The target was a YdhG-like domain-containing protein from Alphaproteobacteria, possibly a single domain of the full protein. Its site spanned several strands and nearby loops, with a mixture of aromatic, aliphatic, polar and basic side chains.

Target sequence: MAKTTETWFSELDPAQYEIAESLRARIEQAGPGLTCKLAWGFPCWSGTERIFSIAALKDRCNLQIFYGAELAPSFPSRIEGTGKALRHVKVHSVNQVDAQLDQIIEAAIRLDAIDPRPVR

Starting design, a helical minibinder of 72 residues: NMSPEERRRLLRKVKRFLRRLKREGKALSPDAVMKELKKYEDDPDFDVVAIQDMLIEDFETSEEIAAFIASD

Backbone model:
Amino acid sequence: MAKTTETWFSELDPAQYEIAESLRARIEQAGPGLTCKLAWGFPCWSGTERIFSIAALKDRCNLQIFYGAELAPSFPSRIEGTGKALRHVKVHSVNQVDAQLDQIIEAAIRLDAIDPRPVR
Amino acid sequence: NMSPEERRRLLRKVKRFLRRLKREGKALSPDAVMKELKKYEDDPDFDVVAIQDMLIEDFETSEEIAAFIASD
Repeated sequence: MAKTTETWFSELDPAQYEIAESLRARIEQAGPGLTCKLAWGFPCWSGTERIFSIAALKDRCNLQIFYGAELAPSFPSRIEGTGKALRHVKVHSVNQVDAQLDQIIEAAIRLDAIDPRPVR
Repeated sequence: NMSPEERRRLLRKVKRFLRRLKREGKALSPDAVMKELKKYEDDPDFDVVAIQDMLIEDFETSEEIAAFIASD
């Protein structure tokens, strides 16, 4: 049986769940019109194109950002990774879901609205 | 930023990993691949996050994965 987005969140360990739910809340607050479905077994939010996904790791969640390469110069201490466009922010605790992360989330949503680009 | 050379090395490593899974009779669906990849989370020579990021970015279906491992 295919896993739903709600099942993905409900099956997380408590620490990962707290982080992932905080990320979801910030994404959905900044982009109430975004749609979320699983992609590669990760929750993935889309506007015009894919914008975010969340990967749960044993000691953190990664917020994956499909506009990451464009945003990384503006947020060099937070956005990292090696993809063509996709980058991520490591989130080890809910304290790191902060105002700077909100700025990153808002910037990614704005790029998708103004200058959307296919990831591939 | 990953250099073109670094990306080519990552792609070769990913292709070998996926080909091994196929030889072992494993499904190459996105979910199945991610489940197998999780086993390497603690391996310092196997950058699970870089591979996850690449797979999520470049592939969406089992057919795309199959085409990738069949290519030169």

All structures and binding outcomes here were computed, and none was measured in an experiment. Each design changed the binder sequence of the working design, meaning the best one up to that point.

The Ile56→Leu and Glu64→Gln variant looked, in prediction, neither better nor worse a binder than the starting design. Ile56, in helix 3, lay against the target's Trp40, Phe42 and Phe66. Leucine kept these contacts, reached target Ala39 and Leu86, and made a backbone hydrogen bond to target Arg120. This aromatic patch apparently accepted either of two equally sized hydrophobic side chains. Position 64, in helix 4, had no lasting contact in either form. Neither change was kept.

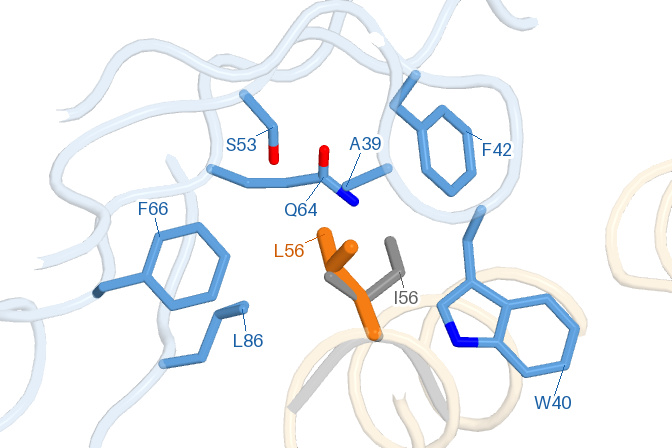
Ile56→Leu near target Trp40, Phe42, Phe66 and Leu86, with the old side chain in gray, the new one in orange and target residues in blue. Here and below, any dashes link polar atoms that lie close in one sampled model; the text counts only contacts that most of the models share.

With Val33→Phe and Asp53→Thr, the complex was predicted to form less readily, and both were dropped. Val33 in helix 2 had touched target Trp40, while Asp53 in helix 3 had hydrogen-bonded to target Gln64 and His88 and rested against Leu86. The variant could not be placed reliably on the target. Crowding beside Trp40 by the larger phenylalanine was one possible cause, but the changes were not separated.

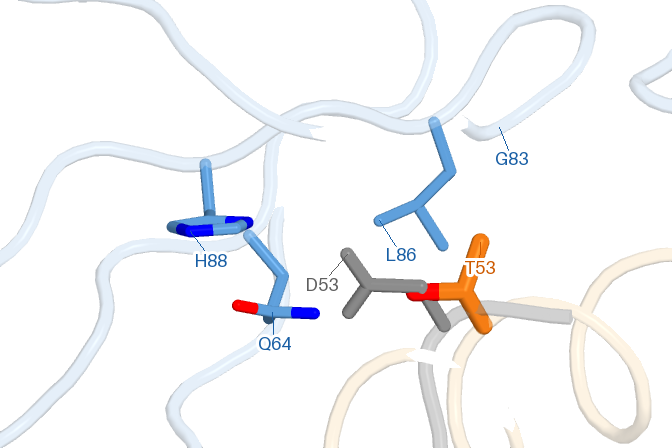
Asp53→Thr beside target Gln64, Leu86 and His88.

The Asp58→Trp variant was expected to bind about as tightly as the working design and was not retained. In helix 3, Asp58 had formed a salt bridge with target Lys84, and tryptophan lay against that lysine instead. Either the charge pair contributed little, or contact with the large ring made up for it.

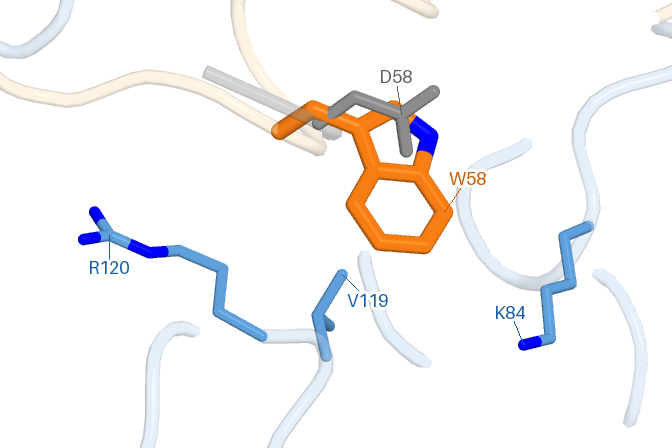
Asp58→Trp with target Lys84, Val119 and Arg120.

Predicted engagement with the target faded sharply with Glu57→Ile and Phe59→Tyr, which were discarded. Glu57, in helix 3, had hydrogen-bonded to the backbone of the target's Lys84, Ala85 and Leu86, a job that isoleucine's hydrocarbon side chain cannot do. Phe59, in the following loop, had met target Trp40 through packing and a backbone hydrogen bond. No dependable bound arrangement emerged. Losing the carboxylate seemed the likelier cause, although tyrosine's added hydroxyl could have contributed.

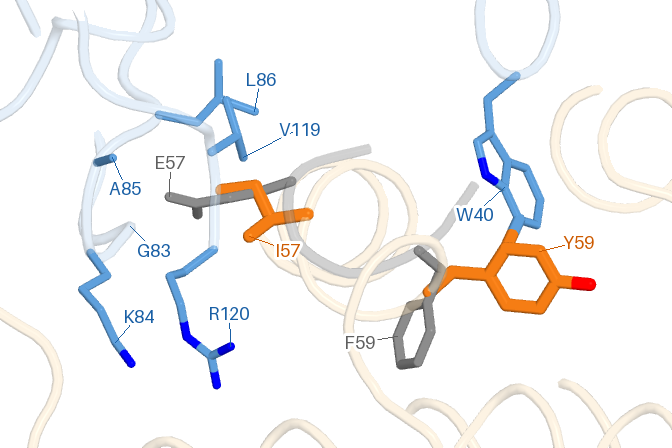
Glu57→Ile and Phe59→Tyr with target Trp40 and the loop from Gly83 to Leu86.

Ala66→Glu made the modelled binder stickier toward the target and entered the working design. Neither residue at this helix 4 position had a stable target contact. Elsewhere, binder Lys38 gained a hydrogen bond to the backbone of target Ala56, and binder Asp42 settled against target Lys58. Hydrogen bonds from binder Asp31 to target Gly41 and from binder Asp53 to target Gln64 disappeared. Extra negative charge may have suited this basic site, but no direct contact explained the gain.

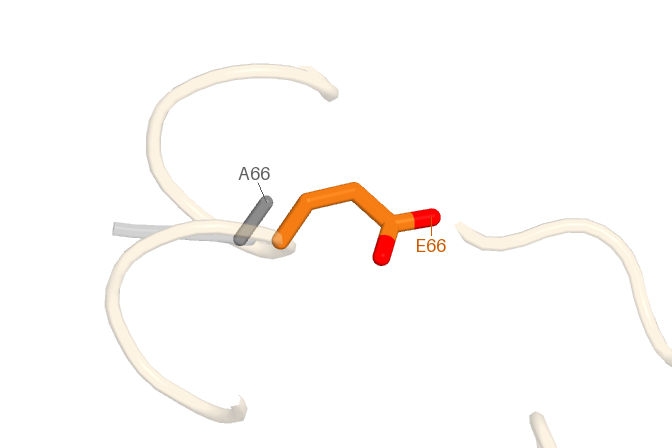
Ala66→Glu, with no target residue near enough to draw.

Against the working design, computed binding was judged worse for Lys38→Glu, Glu41→Ser and Val49→Gln, so none was kept. Position 38, in helix 2, lost its hydrogen bond to the backbone of target Ala56; lysine can donate to a carbonyl, whereas a carboxylate cannot. The loop residue Glu41 had lain along target Leu57 and Lys58 and bonded to the latter's backbone, but the shorter serine scarcely reached them. Position 49, in helix 3, stayed against target His88. Either loss could have mattered.

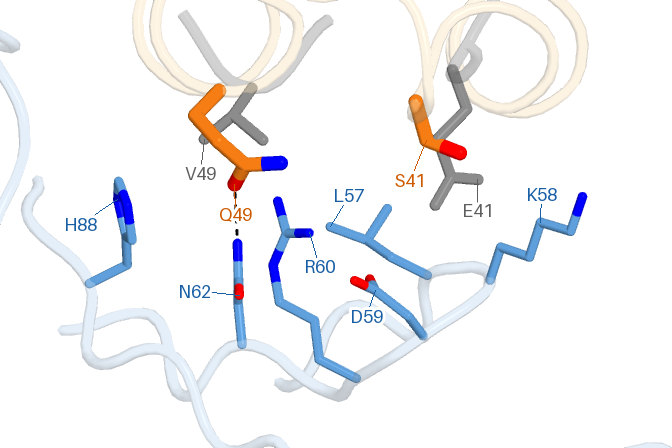
Val49→Gln and Glu41→Ser near target Leu57, Lys58 and His88.

The Asp53→Ser and Asp58→Asn variant looked like a better binder in prediction, and both helix 3 changes were carried forward. Serine gave up the hydrogen bond to target His88 and only grazed Leu86. Asp58 by now merely brushed target Arg120, as did asparagine. The contacts did not account for the improvement, though it suggested that neither carboxylate was essential.

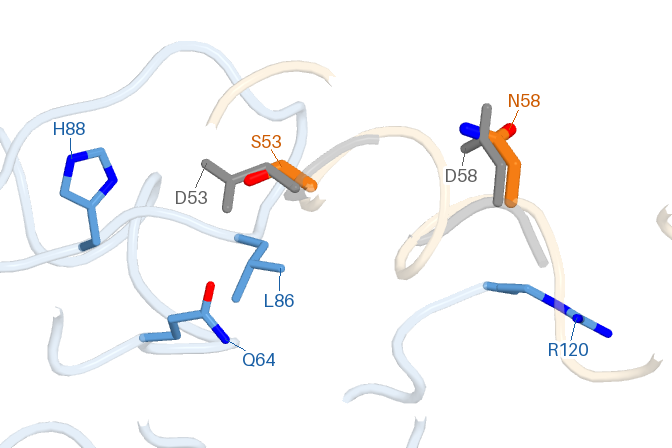
Asp53→Ser and Asp58→Asn with target Gln64, Leu86, His88 and Arg120.

After Asp31→Glu and Phe46→Val, the complex was expected to form more readily, and the pair joined the working design. Position 31, in helix 2, kept its charge and grew longer but still only skimmed target Trp40 and Gly41. Position 46, in a loop, made no consistent contact before or after. The source of the gain was unclear.

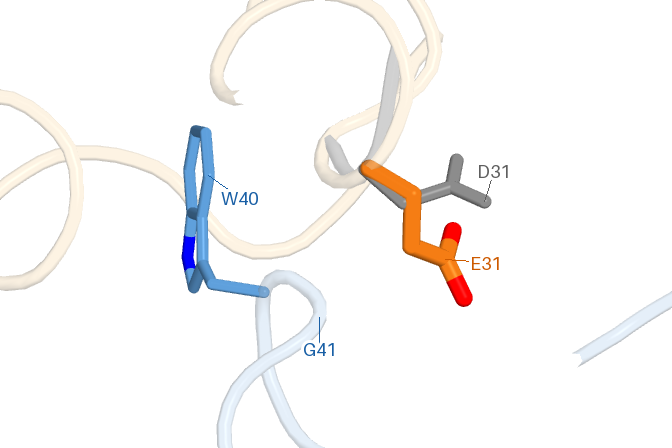
Asp31→Glu beside target Trp40 and Gly41.

The Glu5→Ala variant was predicted to bind about as tightly as the working design and was set aside. This helix 1 position had no regular partner on the target with either side chain, which probably explained why its charge mattered little.

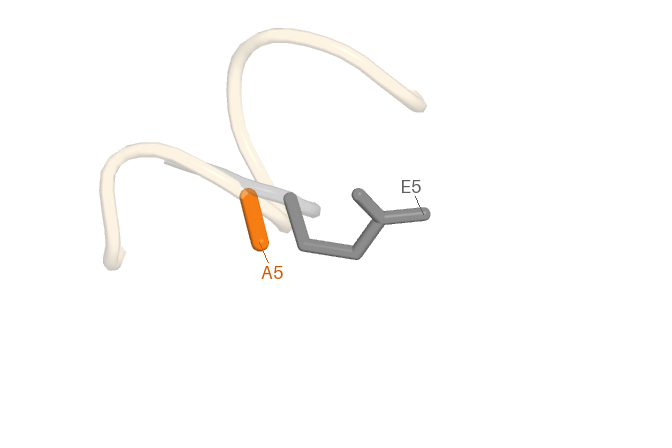
Glu5→Ala, with no target residue within drawing range.

Modelled engagement remained about steady with Asp42→Val, and the working design stayed as it was. The loop aspartate had packed and formed a salt bridge with target Lys58, which valine hardly touched. Salt bridges exposed to water often yield little net benefit, and that may have applied here.

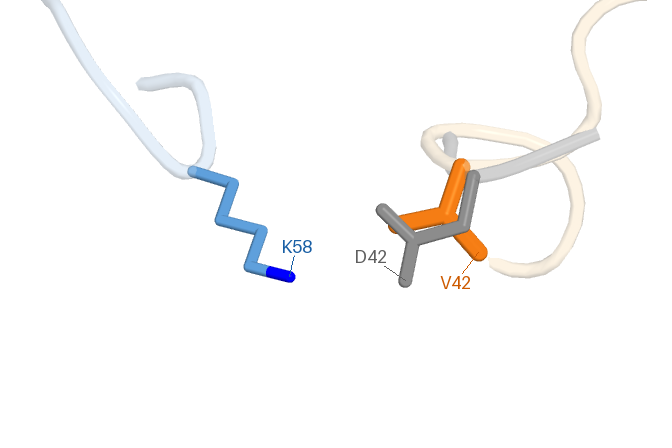
Asp42→Val next to target Lys58.

Glu41→Asp and Leu55→Phe left the binder no more or less sticky in prediction and were not adopted. Although shorter, aspartate preserved the contacts with target Leu57 and Lys58, including the hydrogen bond to the Lys58 backbone, so either acid seemed to serve. In helix 3, Phe55 lay against target Trp40 as leucine had, while binder Phe59 lost its packing against that ring.

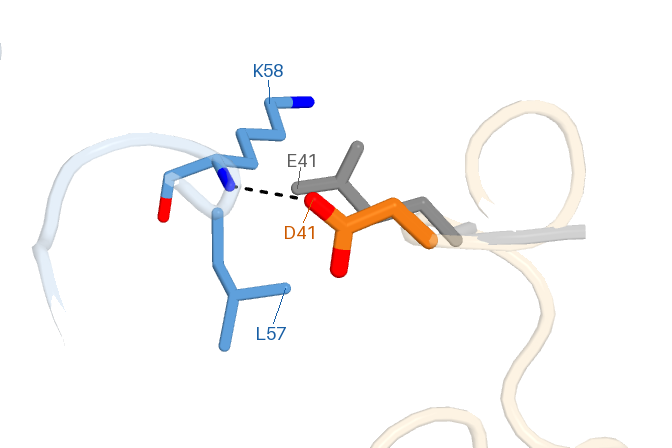
Glu41→Asp alongside target Leu57 and Lys58.

For Arg7→Lys with Glu57→Arg, predicted binding was judged far worse, and the design was rejected. Arg7, in helix 1, had hydrogen-bonded to the backbone of target Thr82 and lain against Lys84 despite their like charges. Glu57 had held the backbone of the target's Lys84 to Leu86 loop. The variant's position on the target was uncertain. Arginine's side chain cannot accept hydrogen bonds from backbone amides and might repel Lys84, which pointed to position 57 without clearing position 7.

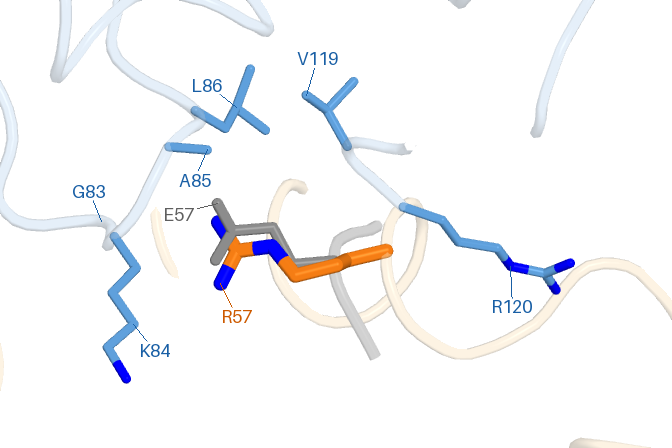
Glu57→Arg with target Gly83 to Leu86, Val119 and Arg120.

The Lys38→Gln and Ser71→Glu variant looked neither better nor worse in computed binding and was not kept. Glutamine lost the hydrogen bond to target Ala56 and made only glancing contact, suggesting that this bond was dispensable. Position 71, in the binder's tail, had no persistent contact either way.

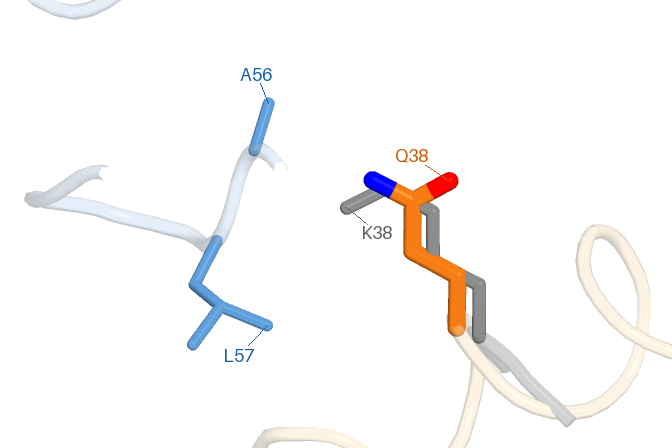
Lys38→Gln near target Ala56 and Leu57.

With Val33→Trp, Glu41→Met and Val49→Thr, the complex was predicted to form far less readily, and all were dropped. Val33 had rested against target Trp40, Glu41 had engaged target Leu57 and Lys58, and Val49 had only brushed the target's strands. There was no trustworthy bound structure to inspect. This was another setback involving a large aromatic at position 33, consistent with crowding, but removing the acid at 41 was also a plausible cause.

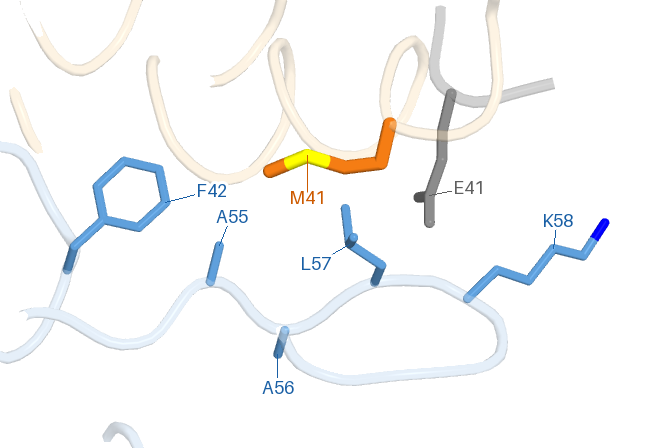
Glu41→Met with target Phe42 and Ala55 to Lys58.

The Glu41→Ser and Ile56→Val variant was expected to bind less tightly than the working design and was discarded. Serine lost the hold on target Leu57 and Lys58. Valine, a carbon smaller than isoleucine, still met target Trp40, Phe66 and Leu86 but no longer reached Phe42. New contacts from binder Gln52 to target Phe42 and Gln64 apparently did not compensate. Both changes shortened a side chain at the interface, and either could have been responsible.

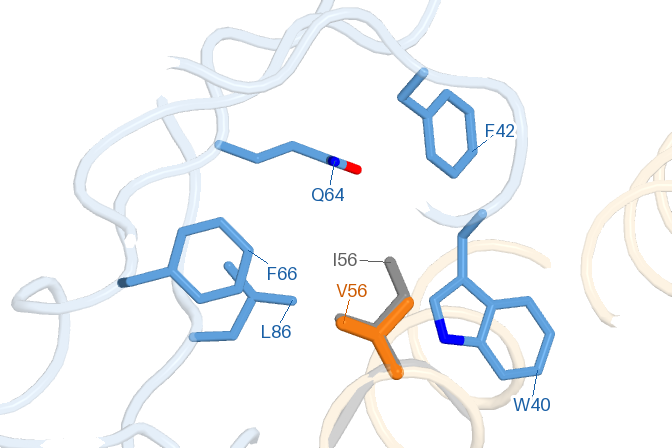
Ile56→Val among target Trp40, Phe42, Phe66 and Leu86.

Predicted engagement intensified with Asn1→Ser, Ile51→Phe and Leu55→Ile, and all three went into the working design. At the binder's N terminus, serine gave up a hydrogen bond to target Arg87. In helix 3, position 51 had no sustained target contact before or after, and Ile55 only grazed target Trp40, where leucine had packed. Binder Phe59 also lost its packing against that ring. These losses did not explain the gain; an effect within the binder's own fold was possible.

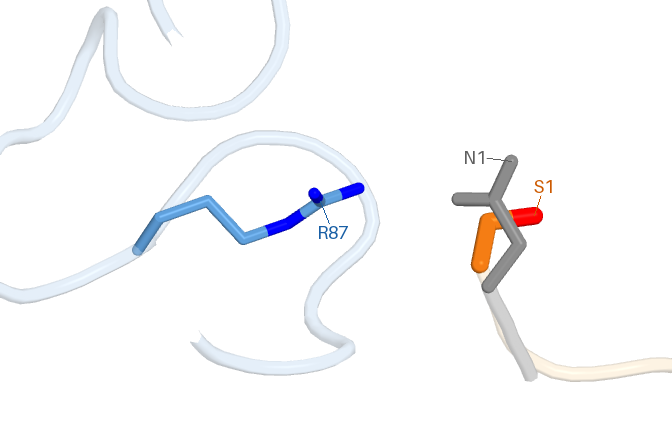
Asn1→Ser beside target Arg87.

Val49→Phe and Asn58→Leu made the modelled binder much less sticky and were rejected. Phenylalanine pressed against target Leu57, Asn62 and His88, which valine had only skimmed. Position 58 remained in marginal contact with target Arg120, and binder Arg7 lost its hydrogen bond to the backbone of target Thr82. The bulky ring may have shifted the binder on this partly polar surface, although its effect was not isolated.

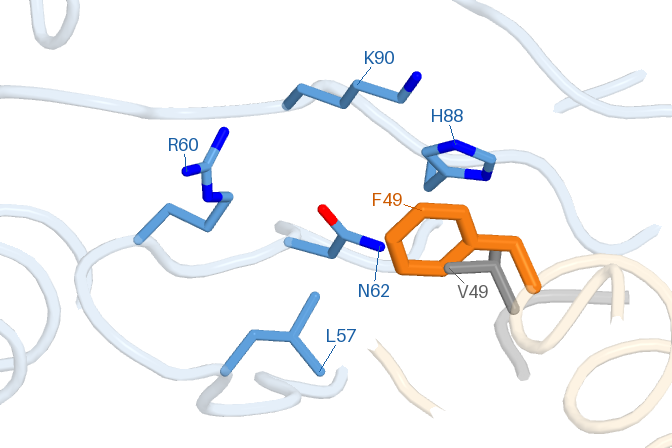
Val49→Phe with target Leu57, Arg60, Asn62 and His88.

Computed binding for Asp42→Trp, Val49→Leu and Glu57→Val was judged far worse than for the working design, and none was retained. Asp42 had paired with target Lys58, Val49 had made only light contact, and Glu57 had bonded to the target's Lys84 to Leu86 backbone. As with the earlier replacements of Glu57, the binder could not be placed with confidence. Valine's side chain cannot make those hydrogen bonds, though added bulk at 42 or 49 might also have hurt.

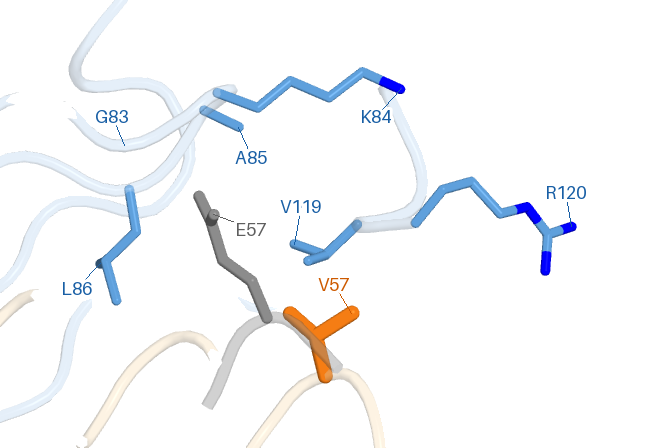
Glu57→Val with target Gly83 to Leu86, Val119 and Arg120.

The Lys38→Phe and Glu64→Asp variant looked like a worse binder in prediction and was not kept. Phenylalanine traded the hydrogen bond to target Ala56 for hydrophobic contact with target Phe42, Ala55 and Leu57. Meanwhile binder Ile56 lost touch with Phe42, and binder Gln52 gained a hydrogen bond to target Gln64. Glu64 had by now formed a salt bridge with target Arg120, which the shorter aspartate did not maintain. Either that loss or the altered packing around Phe42 could have explained the decline.

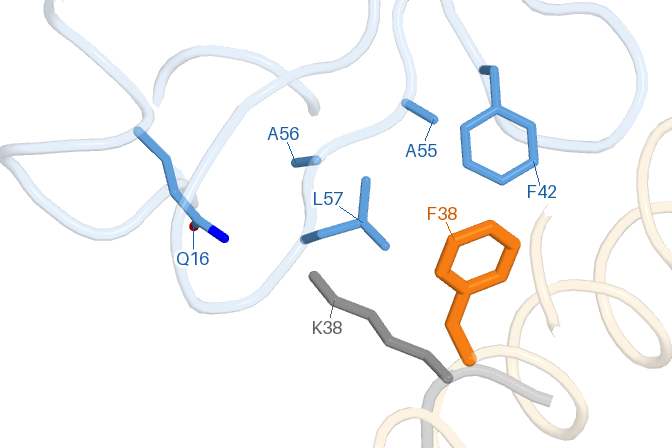
Lys38→Phe near target Phe42, Ala55, Ala56 and Leu57.

The best design overall carried Asn1→Ser, Asp31→Glu, Phe46→Val, Ile51→Phe, Asp53→Ser, Leu55→Ile, Asp58→Asn and Ala66→Glu. It was predicted to bind far better than the starting design, and its interface was modelled with confidence.

Final sequence: SMSPEERRRLLRKVKRFLRRLKREGKALSPEAVMKELKKYEDDPDVDVVAFQSMIIENFETSEEIEAFIASD

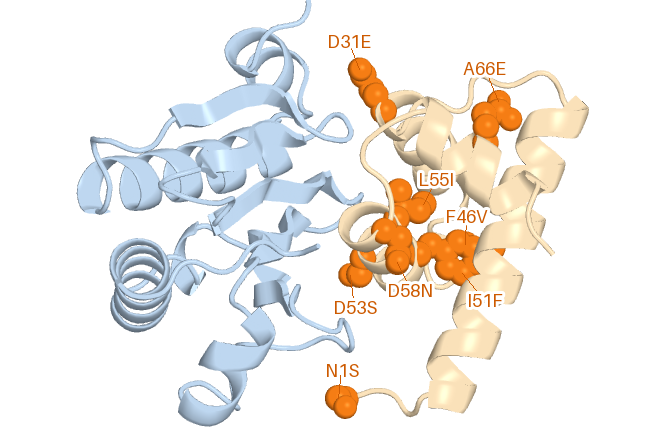
The whole final complex, with the target in pale blue, the binder in pale orange and side chains that differ from the start as orange spheres.

Above all, the predictions favored a glutamate at binder position 57, hydrogen-bonded to the backbone of the target's Lys84 to Leu86 loop. Next to it, they favored isoleucine or leucine at 56 against target Trp40, Phe42 and Phe66. Binder Pro30, Met34 and the backbone of Phe59 also met Trp40. An acidic residue at 41 suited target Leu57 and Lys58, while binder Glu60 paired with target Arg50 and Arg120, and binder Glu64 with Arg120. The salt bridge at 42 and the hydrogen bond at 38 appeared optional, and the improvements came from changes that left little or no direct contact at the altered positions.

The predictions disfavored designs that replaced Glu57, put large aromatics at 33 or 49, placed serine or methionine at 41 or glutamate or phenylalanine at 38, or shortened 56 or 64. Each of these came with other changes, so the individual warnings remained inferences, and the case for keeping Glu57 was the most consistent.